# Side-chain swaps in a minibinder against RimI

The target is the ribosomal protein S18 acetylase RimI from Streptomyces, or possibly one domain of it: MVTYTVRETRAEDWRAYRDLRLDALRDPVAPIAFFEPLAEAMELPRADWENRSGSHGQKATFIGELPDGSWAGMVVVFTTEEGFAQIVGVYLAPGHRGTGLAEQLMRAAVEWAAGREVRLHVHENNKRAARFYERLGFRPTGASRPDPREPTLRAFELALRGPGPGPAQPGPGGSGRHRPAP

The starting design is a 66-residue minibinder: SISYAELQRRIVALLLKAKRKVRKDYKKELKRLGGSDPEAIEKAEKDYQEIIQPLYIALIEWRPVQ

The two are predicted to dock like this:
């Protein structure tokens, strides 16, 4: 049985953060999963990686740490301009898929949202992930976006604590860049 | 008319172009400053990070979730 310590990253983690992110960008799925070019990420200085790994009120990264200190996976969550928490950047290192790590990371990101609406996208071909998110309480918003590399395929938006009269959100509006428009 | 998929591809291309310009301008500013004024360098980095961090997040957000 593999035991992970799930925790929020700090600026001091910048080297491990960089290494895991570069591993993700080298993964054969990277052209589909990530739009950041590997070569450009490799050129980023320490200050950039410190900023990415650091926590602010608008963004957090959670990682699964092994007993030997190595990192098994990560998730990024940030506050959008609309005040929602958006989950992105989910990556599990090879050998750490199907071990329950994804659920632990997702629960940490949802806890960080502190009752705010949480959104993510799931590819239409990933029925297992969709059922997993729905078991965590996520429901379709009705929005979707095409896969840029396979435009006949779509990624569907799911939300936790979605539209409707929910509890008042305590946090300020986020600074996220994009919302899909219908 | 433009398809939604084509619009997304254009948005990603624009975000990458913006990221590259922001980094280029930052490198140029660091060369101009020359390393002799720590407060000016710190301000330049702070200004750069305020622009580059949202671009990074936007690029992460546009990837298809697997």
């Amino acid at each position: 049985m593999v035991t992970y310590t799930v925790r929020e990253t700090r600026a001091e983690d910048w080297r491990a953060y960089r290494d895991l992110r570069l591993d993700a960008l080298r993964d054969p799925v990277a052209p589909i999963a990530f739009f950041e070019p590997l070569a450009e990420a490799m050129e980023l200085p320490r200050a950039d990686w410190e900023n990415r790994s650091g926590s602010h009120g608008q963004k957090a990264t959670f990682i699964g740490e092994l007993p030997d200190g190595s990192w098994a996976g990560m998730v990024v969550v940030f506050t959008t301009e609309e005040g929602f928490a958006q989950i992105v950047g989910v990556y599990l290192a090879p050998g750490h898929r199907g071990t329950g790590l994804a659920e632990q990371l997702m629960r940490a990101a949802v806890e960080w949202a502190a009752g705010r609406e949480v959104r993510l996208h799931v590819h239409e071909n990933n029925k297992r992930a969709a059922r997993f998110y729905e078991r965590l309480g996520f429901r379709p918003t009705g929005a979707s976006r095409p896969d840029p590399r396979e435009p006949t395929l779509r990624a569907f938006e799911l939300a936790l604590r979605g539209p409707g009269p929910g509890p008042a959100q305590p946090g300020p509006g986020g600074s996220g860049r994009h919302r899909p428009a219908p | 008319s433009i398809s939604y998929a084509e619009l997304q591809r254009r948005i990603v291309a624009l975000l990458l172009k913006a990221k590259r310009k922001v980094r280029k301008d930052y490198k140029k500013e660091l060369k101009r400053l020359g390393g002799s004024d720590p407060e000016a360098i710190e301000k330049a980095e702070k200004d750069y990070q305020e622009i580059i961090q949202p671009l990074y997040i936007a690029l992460i957000e546009w990837r298809p979730v697997q």

The site on the target includes an acidic stretch (E36, E40, E43, D48), exposed aromatic rings (F34, F35), a sheet surface (F78, V88, H121) and a proline-rich segment (P146, P148, P151). The binder meets it with two helices and a C-terminal loop.

All structures and effects on binding here are a prediction model's plausible guesses, not measurements. Each mutant is made from and compared with the working design, the best one so far.

## L16F+Q66I

What happens when helix 1 and the last residue change together, as L16F+Q66I?

The mutant comes out behind in the prediction and is set aside. L16 only grazes target F35 and P37, while Q66 hydrogen-bonds through its backbone to target N126. The mutant cannot be placed reliably, and this pairing does not separate the two swaps.

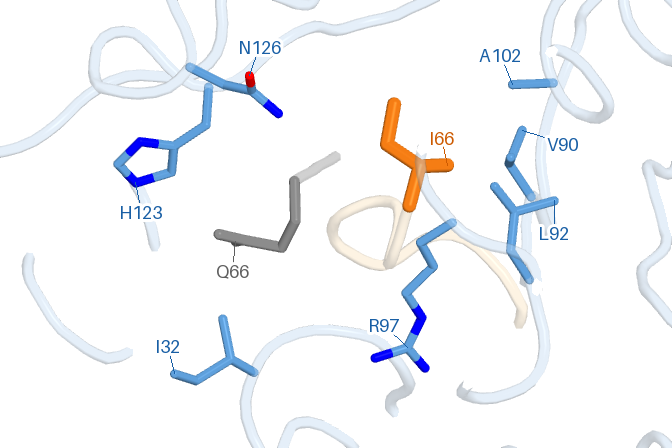
Q66I overlaid on the earlier pose near target H123 and N126, with the old side chain gray, the new one orange and target residues blue. These views use one predicted model apiece and draw its polar contacts as dashes; some don't hold up in repeat predictions, and the text doesn't count them.

## V65E

How does V65E, in the terminal loop, fare?

It comes out about level in silico, so valine stays. V65 rests against target H121. The glutamate's position is uncertain, so contacts do not explain why the charge is tolerated.

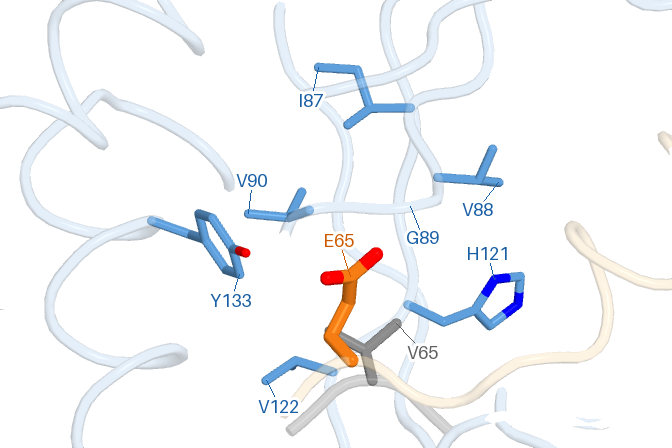
V65E among target I87, V90, H121 and Y133.

## Y48Q

What does Y48Q do in helix 2?

It underperforms in silico and is dropped. Binder Y48 lies against target D48 and hydrogen-bonds to it. No dependable pose emerges for glutamine, which can also donate hydrogen bonds but may lack the ring's reach and broad surface.

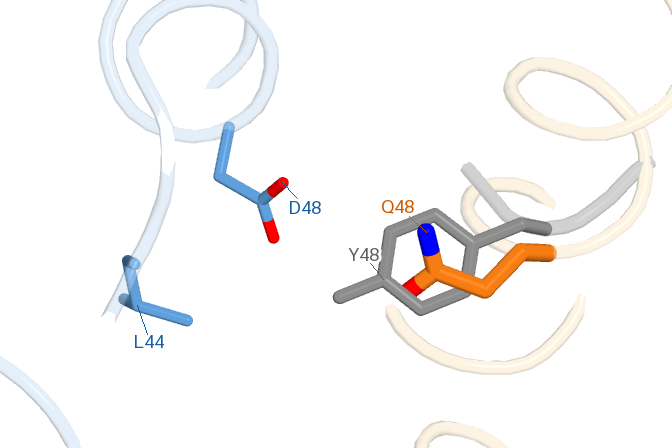
Y48Q overlaid on the earlier pose beside target L44 and D48.

## R63Q

What follows when R63Q removes a charge from the loop?

The mutant comes out ahead in the prediction and becomes the working design. Like the arginine, Q63 touches target F34 and F35, but it also meets target A33 and hydrogen-bonds to its backbone. Elsewhere, binder Q8 and V12 gain contact with target P148, and binder L59 with target F35. A shorter, neutral side chain may settle more easily against this nonpolar patch.

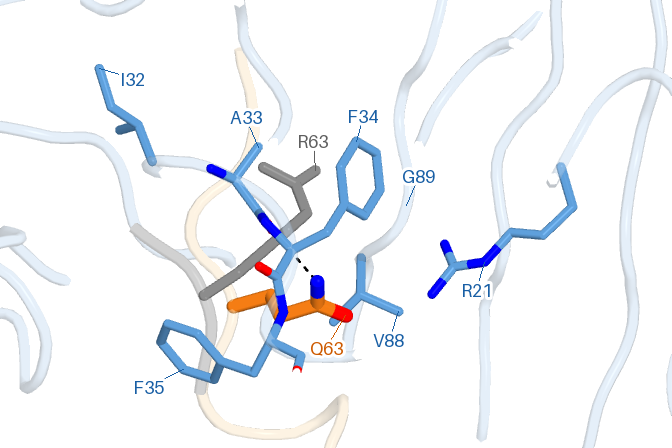
R63Q beside target A33, F34 and F35.

## Y48R

How does Y48R, a positive charge in helix 2, compare?

It falls far behind in the prediction, and tyrosine stays. Arginine might seem a natural partner for target D48, which the tyrosine contacts, but the model finds no convincing placement. Together with Y48Q, this suggests that ring shape matters beyond hydrogen bonding or charge.

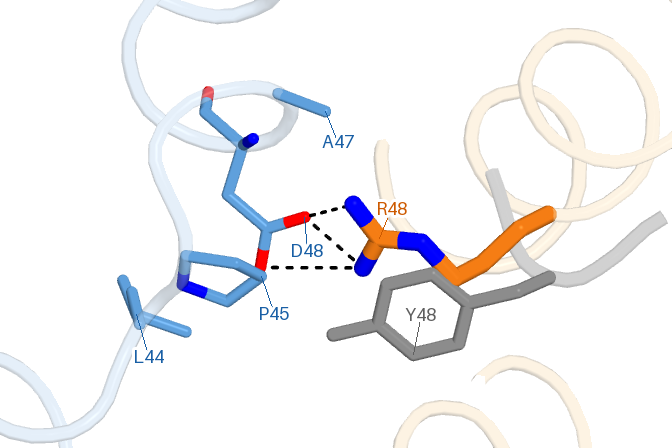
Y48R near target P45, A47 and D48.

## R20Q

What is the effect of R20Q in helix 1?

This mutant underperforms in silico and is discarded. Binder R20 leans on target E40 and forms a salt bridge with it. The new pose is unresolved, but glutamine cannot supply that charge pairing, a likely reason for the loss.

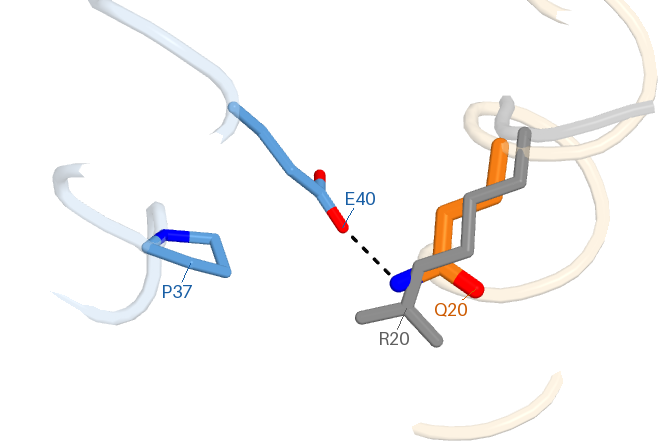
R20Q beside target P37 and E40.

## L16F

What does L16F do alone?

It underperforms by a wide margin in silico, so leucine remains. In the working design, L16 of helix 1 sits against target P37. A rigid, larger ring may not fit there, though no reliable pose confirms a clash.

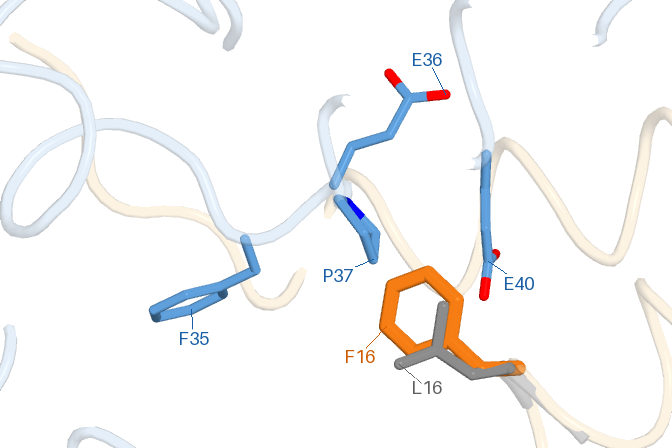
L16F near target F35, E36, P37 and E40.

## K27R+E61R

How does K27R+E61R, an arginine in each helix, turn out?

The pair comes out far ahead in the prediction, and both swaps are kept. K27 has no stable partner, whereas R27 hydrogen-bonds to the backbone of target E43. R61 keeps the glutamate's contact with target F78, adds target T80 and forms a salt bridge with target E82. Binder W62 loses target F35. Arginine's reach and charge plausibly suit both spots, but neither swap can be credited alone.

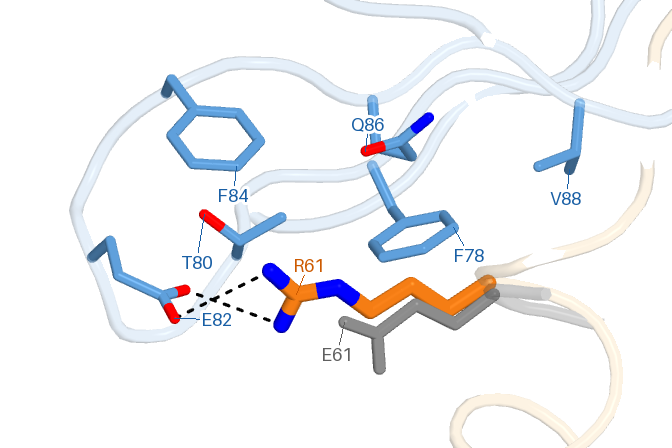
E61R beside target F78, T80 and E82.

## Y48S+Y56Q

What happens when Y48S+Y56Q replaces two tyrosines in helix 2?

The prediction puts the mutant far behind, and both tyrosines stay. Binder Y48 touches and hydrogen-bonds to target D48, as binder Y56 does to target R52. The smaller replacements probably give up contact surface, but their pose is uncertain and their separate costs unknown.

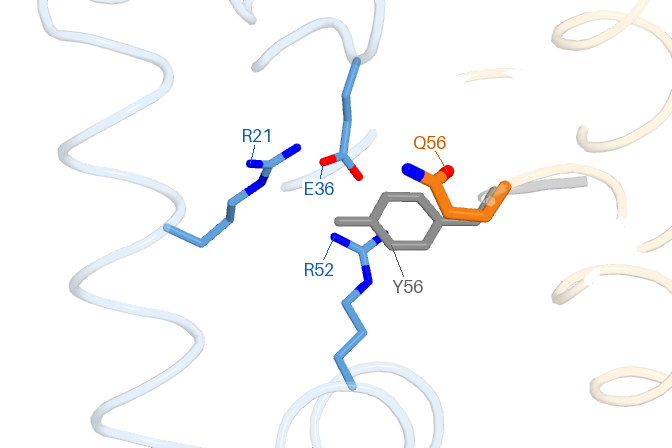
Y56Q overlaid on the earlier pose near target R21, E36 and R52.

## E45A

How does E45A in helix 2 fare?

It outperforms the working design in silico and is carried forward. Binder E45 touches target A47 but lies near the like charge of target E50. Alanine makes no lasting contact, and binder A5 also loses target P146. Relief of repulsion seems to outweigh the lost packing.

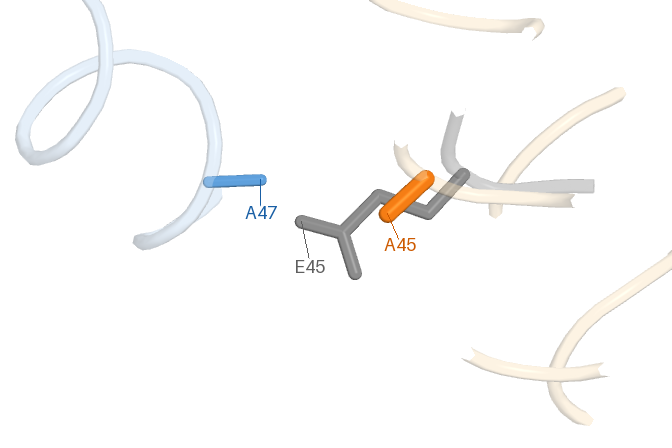
E45A beside target A47.

## Q8Y

What does Q8Y bring to helix 1?

The mutant comes out far behind in the prediction and is dropped. Q8 hydrogen-bonds to the backbone of target P146 and touches target P148. Tyrosine lies against target R145 and P148 without that bond. Despite some gains elsewhere, binder R23 loses target E43, and binder Y26 loses target P45 and A47, suggesting that the ring shifts the helix.

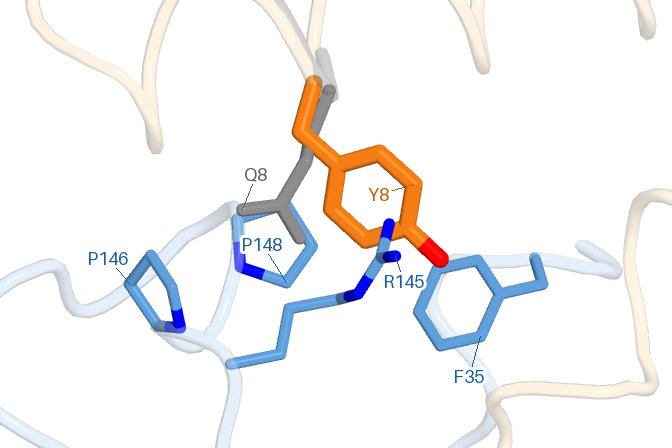
Q8Y near target R145, P146 and P148.

## W62E

What comes of W62E at the end of helix 2?

In silico it underperforms heavily, so tryptophan stays. W62 rests against target H121 and R145, whereas glutamate makes only a backbone hydrogen bond to R145. Helix 1 contacts also rearrange, with binder R23 losing its salt bridge to target E40. An opposite charge near R145 apparently cannot replace the large ring.

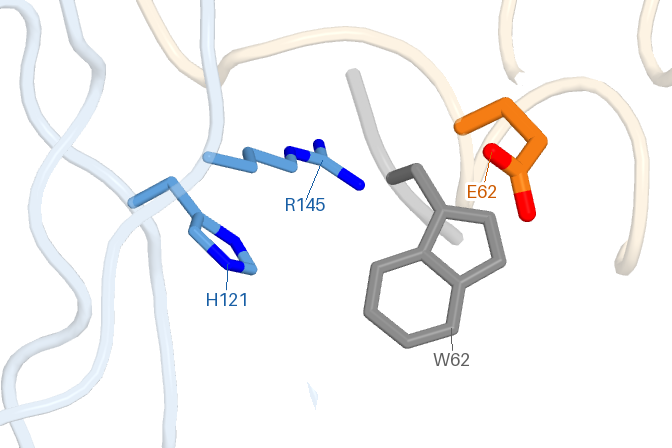
W62E beside target H121 and R145.

## Q49H

How does Q49H in helix 2 compare?

The prediction is roughly a tie, and glutamine is retained. Both side chains touch target N51, and histidine adds a hydrogen bond to it. Binder K19 gains a salt bridge with target E36, while binder Q8 loses its bond to target P146. These changes may cancel.

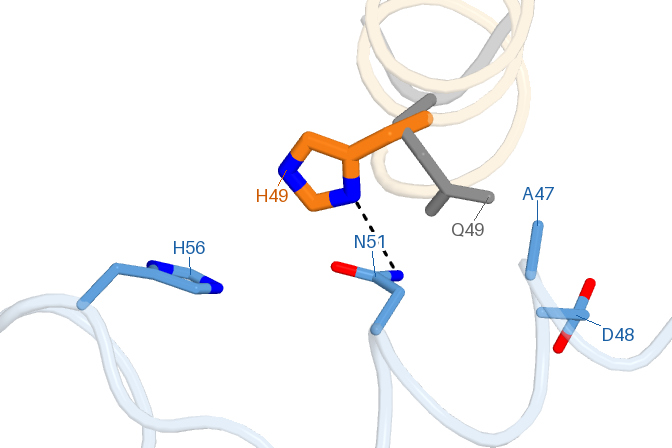
Q49H near target D48, N51 and H56.

## R61E+V65E

What happens when R61E+V65E puts acids in helix 2 and the loop?

The mutant lands far behind in the prediction and is set aside. R61 pairs with target E82. V65 now nestles among target I87, V90, L120 and Y133, its backbone hydrogen-bonded to that of target H121. No trustworthy pose emerges. Repulsion from E82 and burial of a charge could both contribute, though V65E alone is about neutral in the starting design, where that pocket is less engaged.

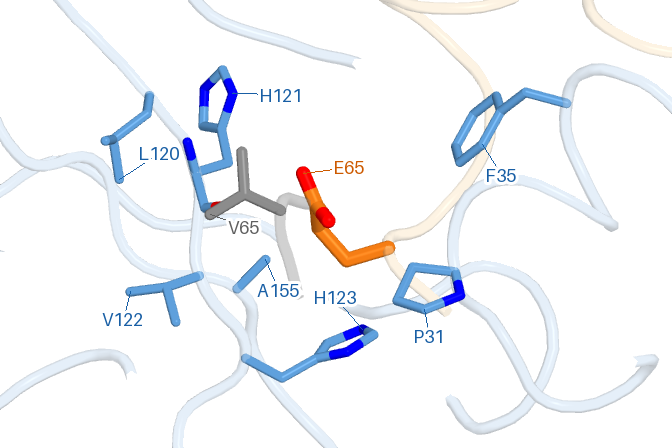
V65E overlaid on the earlier pose near target L120, H121 and V122.

## I57L

What does I57L, a change of branching in helix 2, do?

Leucine comes out ahead in the prediction and joins the working design. Both isomers contact target F78, so the direct contact does not explain the gain. A subtle repositioning may: binder K19 gains a salt bridge with target E36, binder Q53 reaches target K59, and binder W62 regains target F35.

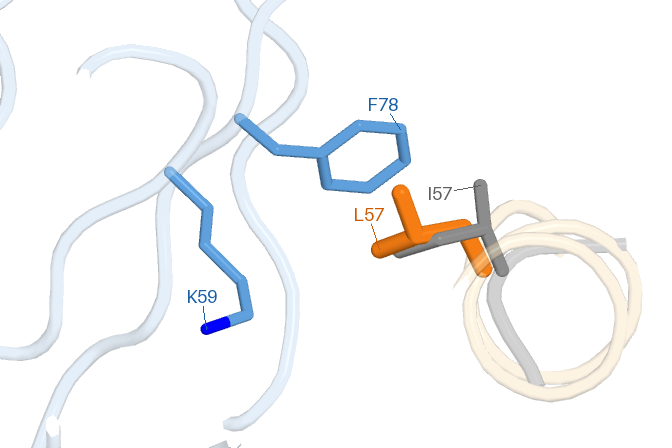
I57L beside target K59 and F78.

## L16I+Y48L

How does L16I+Y48L, one swap in each helix, turn out?

It greatly underperforms in silico, and neither swap is kept. I16 gives up target P37 and merely brushes target F34 and F35. L48 loses the tyrosine's contacts with target P45, A47 and D48, including the hydrogen bond. Salt bridges also shift from target E36 and E40 toward D48. The loss fits the other Y48 mutants, but L16I may share the blame.

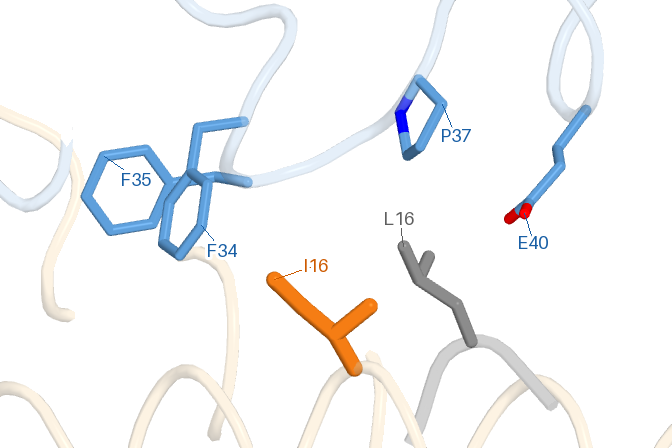
L16I near target F34, F35 and P37.

## R63Q+K27R+E61R+E45A+I57L

The best design overall carries these swaps and comes out far ahead of the start in the prediction, with a confidently modelled interface.

Its sequence is: SISYAELQRRIVALLLKAKRKVRKDYRKELKRLGGSDPEAIEKAAKDYQEIIQPLYLALIRWQPVQ

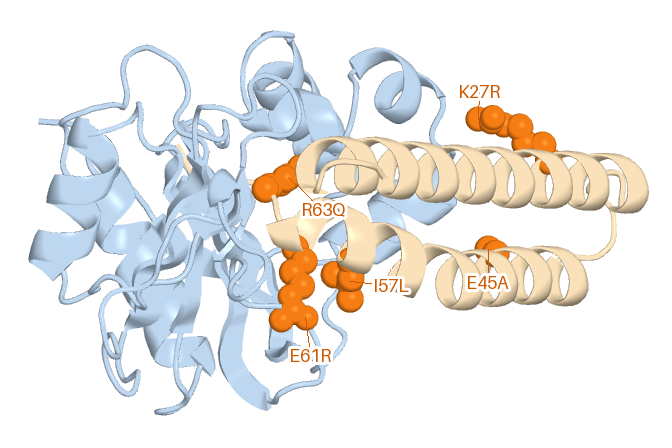
The final complex, with the target pale blue, the binder pale orange and side chains that differ from the start as orange spheres.

## What this target wants from a binder

The predictions favor positive side chains facing the target's acids: binder K19 at target E36, binder R20 and R23 at target E40, and binder R61 at target E82. Binder R27 adds a bond to the target's backbone. Near target E50, alanine is preferred to glutamate at binder position 45.

They also favor keeping the binder's aromatic Y48 against target P45, A47 and D48, and its W62 against target H121 and R145. Binder Y56 may matter too, though it is never changed alone. Leucine suits binder positions 16 and 57, beside target P37 and F78, and binder V65 occupies a hydrophobic pocket. Glutamine suits binder position 8, by the target's prolines, and position 63, by target F35.

The changes to avoid, by these predictions, are bulky rings at binder positions 8 and 16, loss of the rings at 48 and 62, loss of the charge at 20, and acids at 61 and 65 together.